# Nanobody mutations against ribosomal protein bS6

A methionine on a β-strand of bS6, a small ribosomal subunit protein from Bacillota, lay where all three CDR loops of the starting nanobody met.

Target sequence: MNDYETMLVFRPDIEDEKREALIERLKSVIGEGSQFSVDNWGLRKLAYEINDYPEGYYSLIEFKSEPDVIKEITRVCRISDILLRYMTIAKEN

Starting nanobody: EVQLVESGGGLVQPGRSLTLSCAASGFTGEVIMMGWYRQAPGKQRELVAAIIFDDPIYIDSVRGRFTISRDNAKNSIYLQMNSLRPEDTALYYCARKTRYPDEEVARAYWGQGTQVTVSS

Predicted starting complex, target first:
């Protein structure tokens, strides 16, 4: 089990329920015992527009998982049309 | 071989200013984030300010007082801290999150920290 964080930047025009649904899907992929947590930072202006969006909704999730789970997290994020950006970071230790 | 070297901490009176510097060397790959975290005694390390995906982000308690900046030619970031308060007292860490080619996961790197003490 390694410590990870994933930064999610959602389109600003997405309903809260859709963001929450994606986060719940990620929690399900990661599984129980992950110490899963969500920190919603909210809408932030972008330094420049991404696909004509001048803002993004930032959420940070933290969790513990095996490294092979990260491939599925990445796949789910890659196919999601409500994300402008995403990135998983291995936390220091 | 990679290094993050912080400087600029010190003891100052409330209301004064400090500038922190962090020089990065030896890094390759894409910079996802560079920024500053702080840890006060008995507390968890917290984000203060960062450039994430090229966007500056600040926690609410420092917004308007602190300014993060980047000098790409010197591979450095700075934190201008104005109107310092006793609650800003902490060990300040530079952090860099970098994605290497062909890797799905970025890696986090930390400096040794520089102490900022705001006291009468």
């Amino acid at each position: 089990m390694n410590d990870y964080e994933t930064m999610l930047v959602f389109r600003p025009d997405i309903e809260d329920e859709k963001r929450e649904a994606l986060i719940e899907r990620l929690k399900s992929v990661i599984g129980e015992g992950s110490q899963f947590s969500v920190d919603n930072w909210g809408l932030r202006k972008l330094a420049y527009e991404i696909n004509d969006y001048p803002e993004g909704y930032y959420s940070l999730i933290e969790f513990k998982s095996e490294p092979d789970v990260i491939k599925e997290i990445t796949r789910v994020c890659r196919i999601s049309d409500i994300l402008l950006r995403y990135m998983t970071i291995a936390k220091e230790n | 071989e990679v290094q993050l070297v912080e400087s600029g901490g010190g003891l100052v009176q409330p209301g004064r200013s400090l500038t922190l510097s962090c020089a990065a060397s030896g890094f390759t790959g894409e910079v996802i984030m560079m920024g500053w975290y702080r840890q006060a005694p008995g507390k968890q390390r917290e984000l203060v300010a960062a450039i994430i995906f090229d966007d500056p982000i600040y926690i609410d308690s420092v917004r308007g007082r602190f300014t993060i900046s980047r000098d790409n030619a010197k591979n450095s970031i700075y934190l201008q801290m104005n109107s310092l308060r006793p609650e800003d007292t902490a060990l300040y860490y530079c952090a860099r999150k970098t994605r290497y080619p062909d890797e799905e996961v970025a890696r986090a790197y930390w400096g040794q920290g520089t102490q900022v003490t705001v006291s009468s």

All structures and binding changes came from a prediction model, and none was measured experimentally. Numbering is sequential along each chain and follows no antibody scheme.

That methionine, target Met87, touched binder Ile32 in CDR1, Phe53 in CDR2, and Arg99 and Ala106 in CDR3. Elsewhere, binder Leu47, Ile52 and Ile57 gathered around target Trp41. Each variant was made from the working design, initially the starting nanobody, and its mutations were kept only if it ranked better.

## F53M + E104R + R107Q

F53M + E104R + R107Q was predicted to be severely damaging. Binder Phe53 had covered target Val9, Arg85 and Met87, while Glu104 in CDR3 had formed a salt bridge with target Arg78. Reversing that charge may have caused repulsion, but the model could not place the variant reliably.

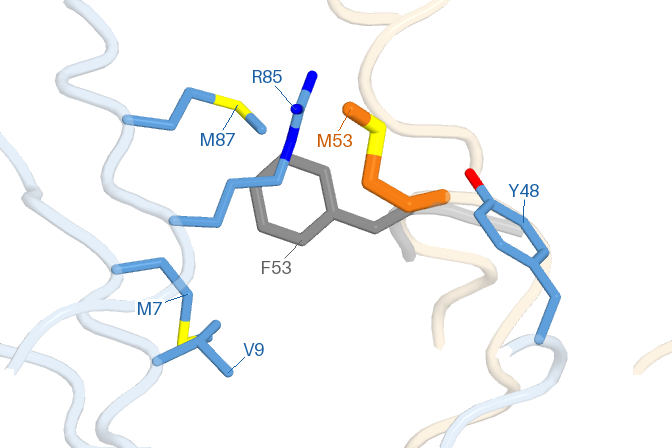
F53M near target Val9, Arg85 and Met87, with the old side chain gray, the new one orange and target residues blue. Dashes in these pictures mark polar contacts in a single prediction; a bond that most other predictions lack is treated as absent in the text.

## M34Q + R107S

M34Q + R107S ranked worse and had no dependable pose. Binder Met34 in CDR1 had made no steady target contact, and Arg107 in CDR3 had only grazed target Ile89 and Ala90, so the contacts did not explain the loss.

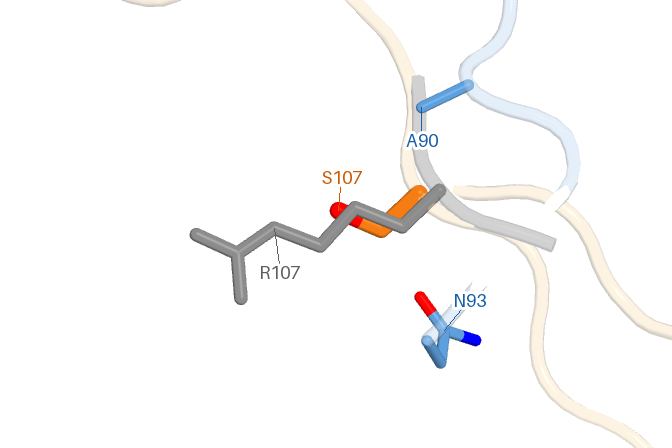
R107S beside target Ala90 and Asn93.

## K97R + V105A + R107Y

Predicted binding was weaker with K97R + V105A + R107Y. In CDR3, Lys97 had paired with target Glu5, and Val105 had nestled among target Tyr4, Ile70 and Thr88 to Ala90. Alanine probably underfilled this largely nonpolar patch, although the new arrangement was uncertain.

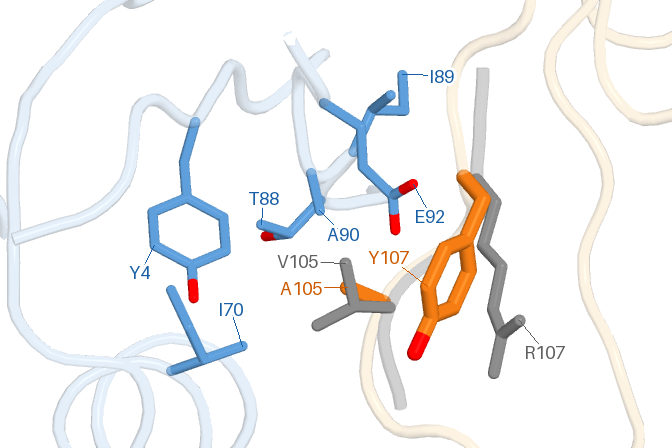
V105A and R107Y with target Tyr4, Ile70, Ile89 and Glu92.

## F53Q + E104Q

F53Q + E104Q was much less likely to bind, by the model, which found no convincing complex. Glutamine offered neither an aromatic face for target Met87 nor a negative charge for target Arg78, and either loss could have mattered.

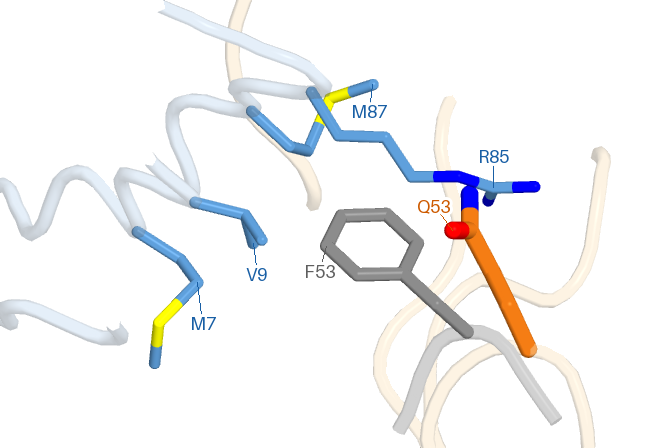
F53Q laid onto the earlier pose, near target Met7, Val9, Arg85 and Met87.

## F53N + D55E + R107S

F53N + D55E + R107S ranked far worse, with its placement unresolved. Asp55 in CDR2 had hydrogen-bonded to target Tyr58 and the backbone of target Ala47. The longer glutamate may have overshot those partners, while asparagine removed the ring at binder position 53.

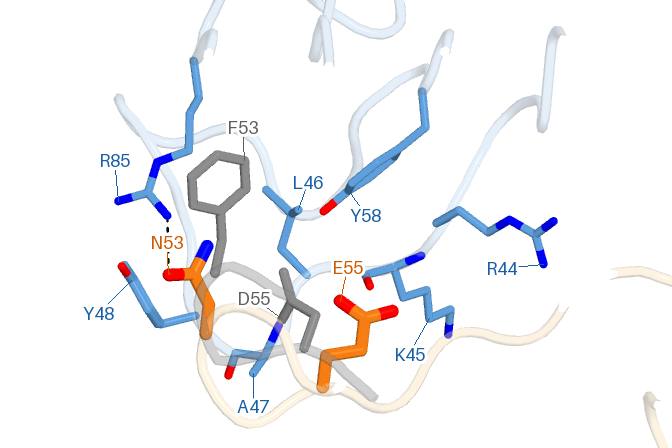
D55E and F53N with target Leu46, Ala47, Tyr58 and Arg85.

## I57T + V105I

I57T + V105I was predicted to be tolerated, ranking about level, and was not kept. Thr57 in CDR2 still lay against target Trp41 and hydrogen-bonded to target Arg44, where isoleucine had simply packed. Binder Ile105 retained target Tyr4 and Thr88 but lost Ile70, Ile89 and Ala90. The mutations may have offset each other, or both mattered little.

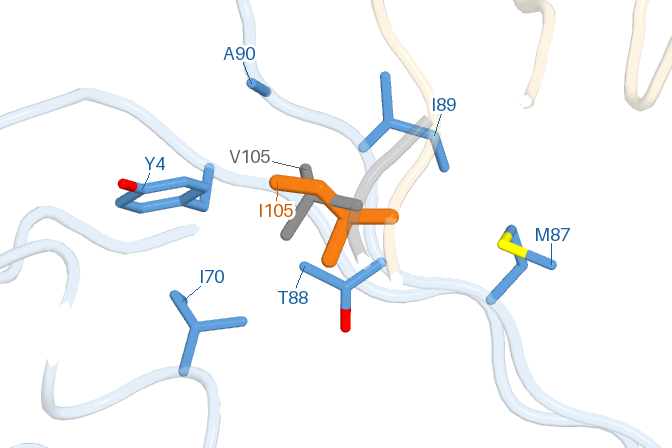
V105I among target Tyr4, Ile70 and Met87 to Ala90.

## I32M + A106I

I32M + A106I weakened predicted binding and left no trustworthy pose. Both original residues had touched target Met87, and binder Ala106 had formed backbone hydrogen bonds with target Thr88 and Ala90. Lengthening both side chains together may have crowded this strand-like pairing.

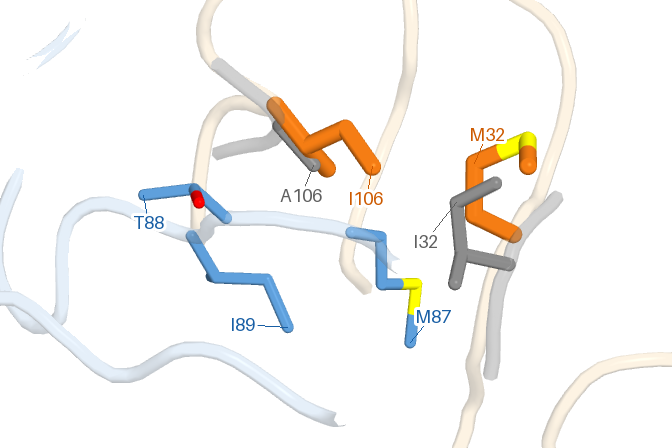
A106I and I32M around target Met87, Thr88 and Ile89.

## K97F + R107P

K97F + R107P was predicted to be damaging. Phenylalanine could not keep the salt bridge to target Glu5, and proline may have distorted the backbone next to binder Ala106. The modelled complex was too uncertain to separate these explanations.

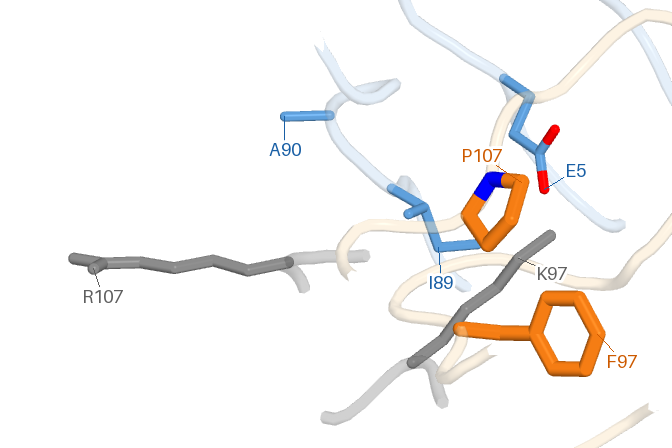
K97F and R107P laid onto the earlier pose, beside target Glu5, Ile89 and Ala90.

## A106W + A108I

A106W + A108I ranked far worse and could not be positioned with confidence. Binder Ala106 had sat against target Met87 and Ile89, where tryptophan was plausibly too bulky. Ala108 in CDR3 had only brushed the target, though enlarging it may have contributed.

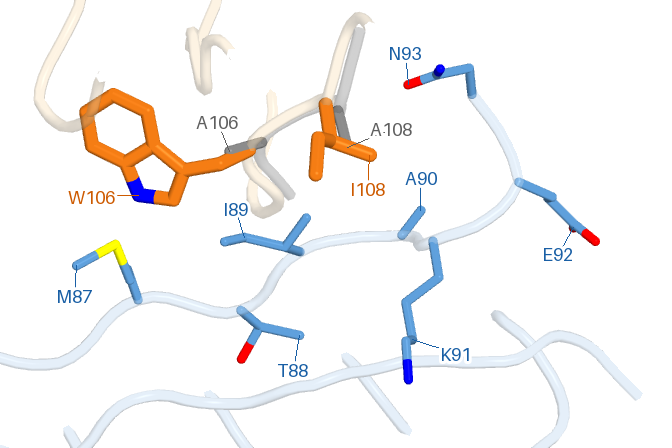
A106W and A108I along target Met87 to Asn93.

## A106V + A108E

With A106V + A108E, predicted binding was much weaker, and no reliable contacts emerged. Valine added modest bulk beside target Met87, while glutamate put negative charge toward target Glu92. Repulsion was possible, but neither mutation was tested alone.

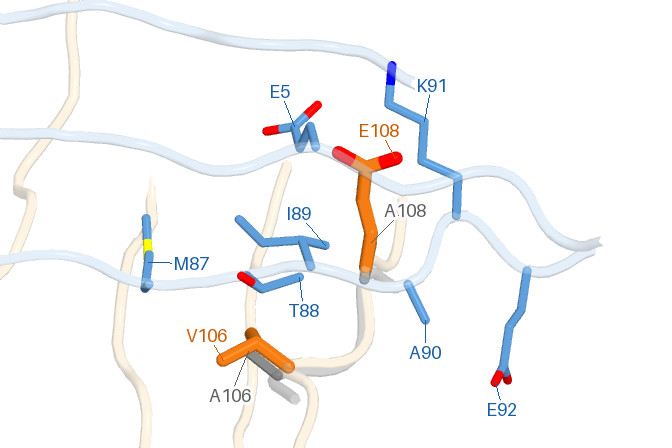
A106V and A108E with target Glu5 and Met87 to Glu92.

## I57D + E104L

I57D + E104L was predicted to be strongly damaging and yielded no clear binding mode. Aspartate was probably a poor substitute for isoleucine against the ring of target Trp41. Leucine could reproduce neither binder Glu104's hydrogen bond to target Thr74 nor its salt bridge.

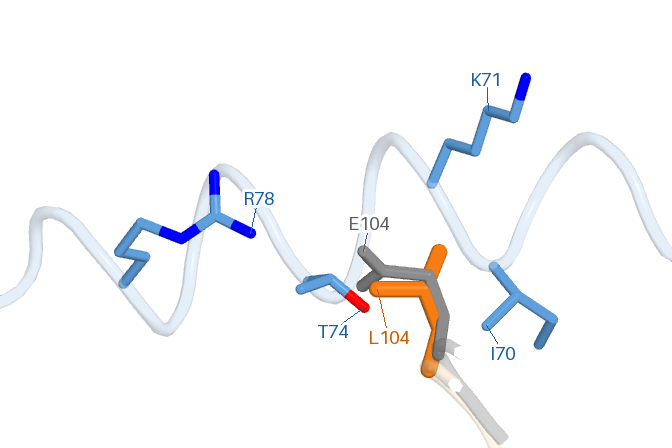
E104L facing target Ile70, Lys71, Thr74 and Arg78.

## A106V + A108D

A106V + A108D ranked far worse, again without a settled pose. The shorter acid fared like glutamate, consistent with negative charge at binder position 108 being unwelcome near target Glu92. Both variants also carried Val106, so the cause remained open.

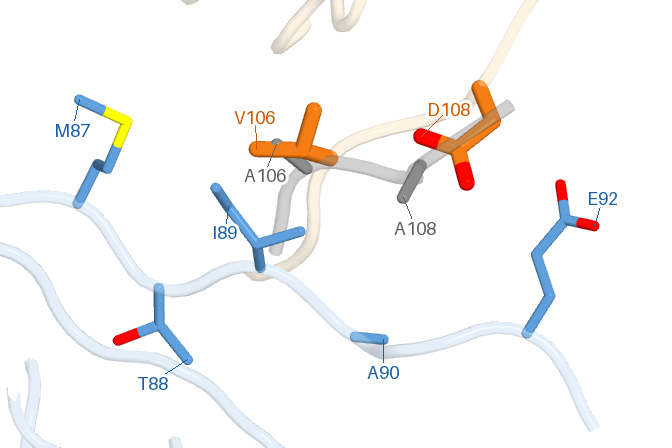
A106V and A108D beside target Met87 to Ala90 and Glu92.

## R99D + E104Y

By the model, R99D + E104Y was far less likely to bind. The long side chain of binder Arg99 had leaned on target Met87, a role that a short acid would probably fill badly. Tyrosine also removed the charge partner of target Arg78. The resulting geometry was uncertain.

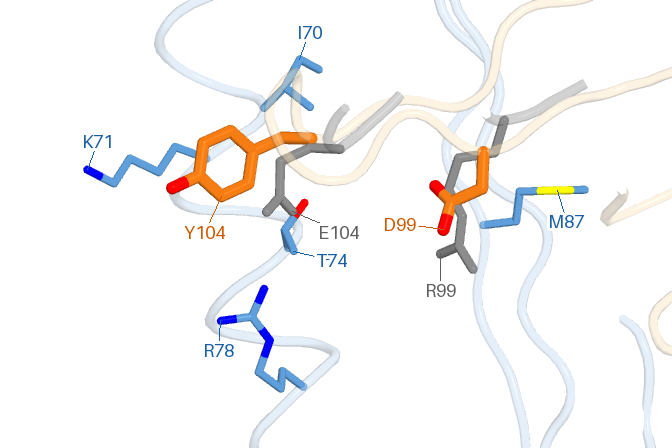
E104Y and R99D with target Thr74, Arg78 and Met87.

## F53W + R99L

F53W + R99L ranked far better and became the working design. Binder Trp53 kept target Arg85 and Met87, gave up Val9, and reached Met7 and Tyr86. Binder Leu99 took over arginine's contact with Met87. Elsewhere, binder Asp54 and Ala108 came to rest on target Tyr48 and Lys91, respectively.

A broader ring and an uncharged neighbor plausibly suited the nonpolar surface around the two target methionines, though the gain could not be assigned to either mutation.

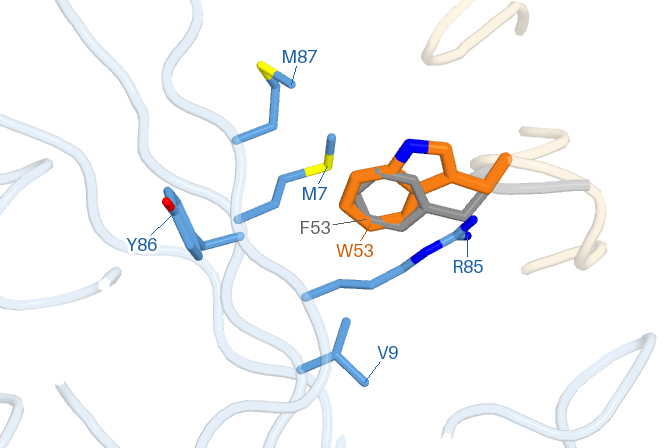
F53W against target Met7, Val9, Arg85, Tyr86 and Met87.

## W53Q + K97I

W53Q + K97I made predicted binding much weaker, and no credible complex remained. It removed both the ring over target Met87 and the charge paired with target Glu5, probably costing a nonpolar and an electrostatic anchor at once.

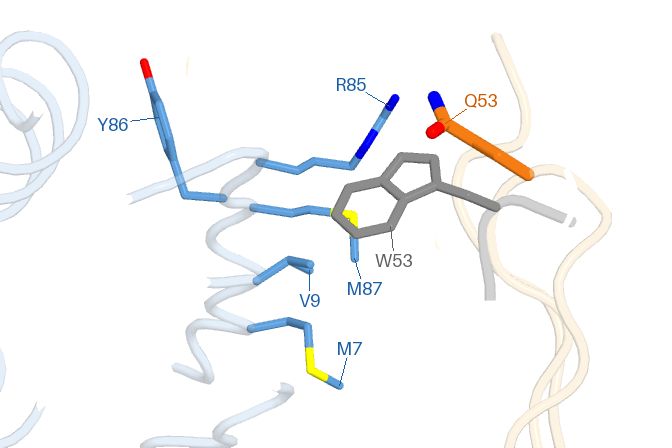
W53Q near target Met7, Val9 and Arg85 to Met87.

## M33V + A108S

M33V + A108S was predicted to be advantageous and was carried forward. In CDR1, Met33 had lacked a steady target contact, whereas Val33 touched target Met7. Binder Ser108 preserved the backbone pairing with target Ala90 that alanine had by then formed, and added hydrogen bonds to the backbone of target Ala90 and Lys91. A small hydroxyl side chain seemed suited to this strand end, although Val33 may have shared the credit.

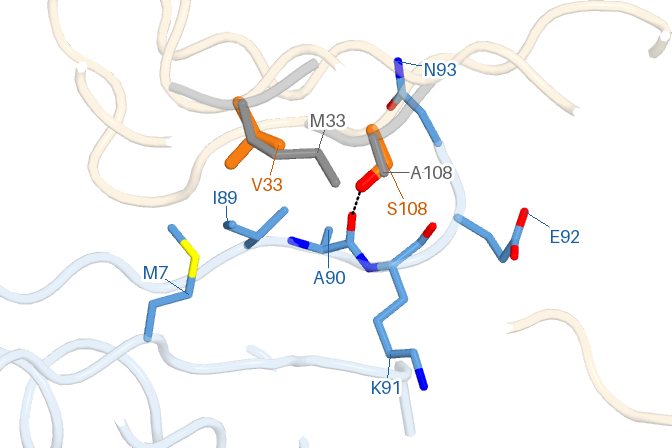
A108S and M33V with target Met7, Ala90 and Lys91.

## W53F + A106P

W53F + A106P ranked far worse, with no secure placement. Binder Trp53 had by now spanned target Met7, Val9 and Arg85 to Met87, and phenylalanine offered less surface. Proline lacks a backbone NH, so it probably disrupted the pairing with target Thr88 and Ala90.

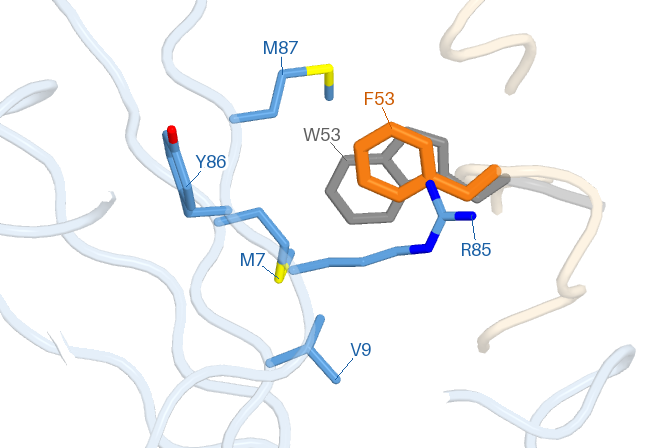
W53F beside target Met7, Val9 and Arg85 to Met87.

## I32L + D102G + A106V

Predicted binding was stronger with I32L + D102G + A106V, which became the working design. Binder Val106 kept alanine's contacts and also packed against target Thr88. Binder Leu32 stayed on target Met87, joined by Val33, while CDR3 position 102 had no steady contact before or after.

Some contacts lapsed: binder Leu99 left target Met87, Val105 left target Thr88, and Ser108 lost its hydrogen bond to target Lys91. The contacts therefore did not single out a cause. Still, valine could be accommodated at 106, suggesting that its earlier losses reflected the acids at 108 or the different surrounding sequence.

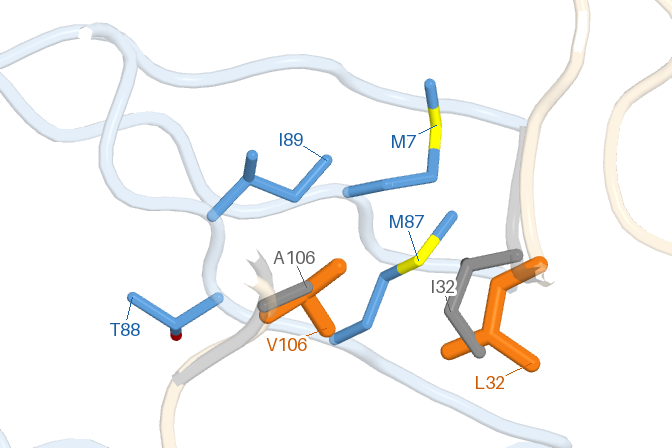
A106V and I32L with target Met7, Met87, Thr88 and Ile89.

## I32L + M33V + F53W + R99L + D102G + A106V + A108S

These accumulated mutations gave the best design overall, which ranked far better than the start and had a confidently predicted interface.

Final nanobody: EVQLVESGGGLVQPGRSLTLSCAASGFTGEVLVMGWYRQAPGKQRELVAAIIWDDPIYIDSVRGRFTISRDNAKNSIYLQMNSLRPEDTALYYCARKTLYPGEEVVRSYWGQGTQVTVSS

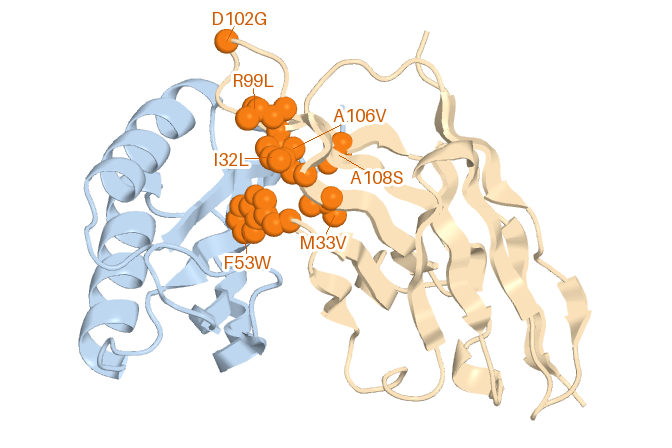
The final complex, with the target pale blue, the binder pale orange and side chains that differ from the start as orange spheres.

The predictions favored nonpolar cover around target Met87 and Met7: tryptophan at binder position 53, supported by aliphatic residues at 32 and 33. They also favored CDR3 running along the target strand from Thr88 to Ala90, with valine or isoleucine at 105, alanine or valine at 106, and a small neutral residue such as serine at 108.

Around this core, the favored designs retained binder Lys97 for target Glu5, Asp55 for target Ala47 and Tyr58, and hydrophobic side chains around target Trp41. Binder Glu104 also stayed against target Thr74, although its salt bridge was absent from the final model.

Every variant combined mutations, so the warnings remained inferences. The predictions argued against nonaromatic residues at 53, tryptophan or proline at 106, acidic or bulky residues at 108, and replacing Lys97 or Glu104.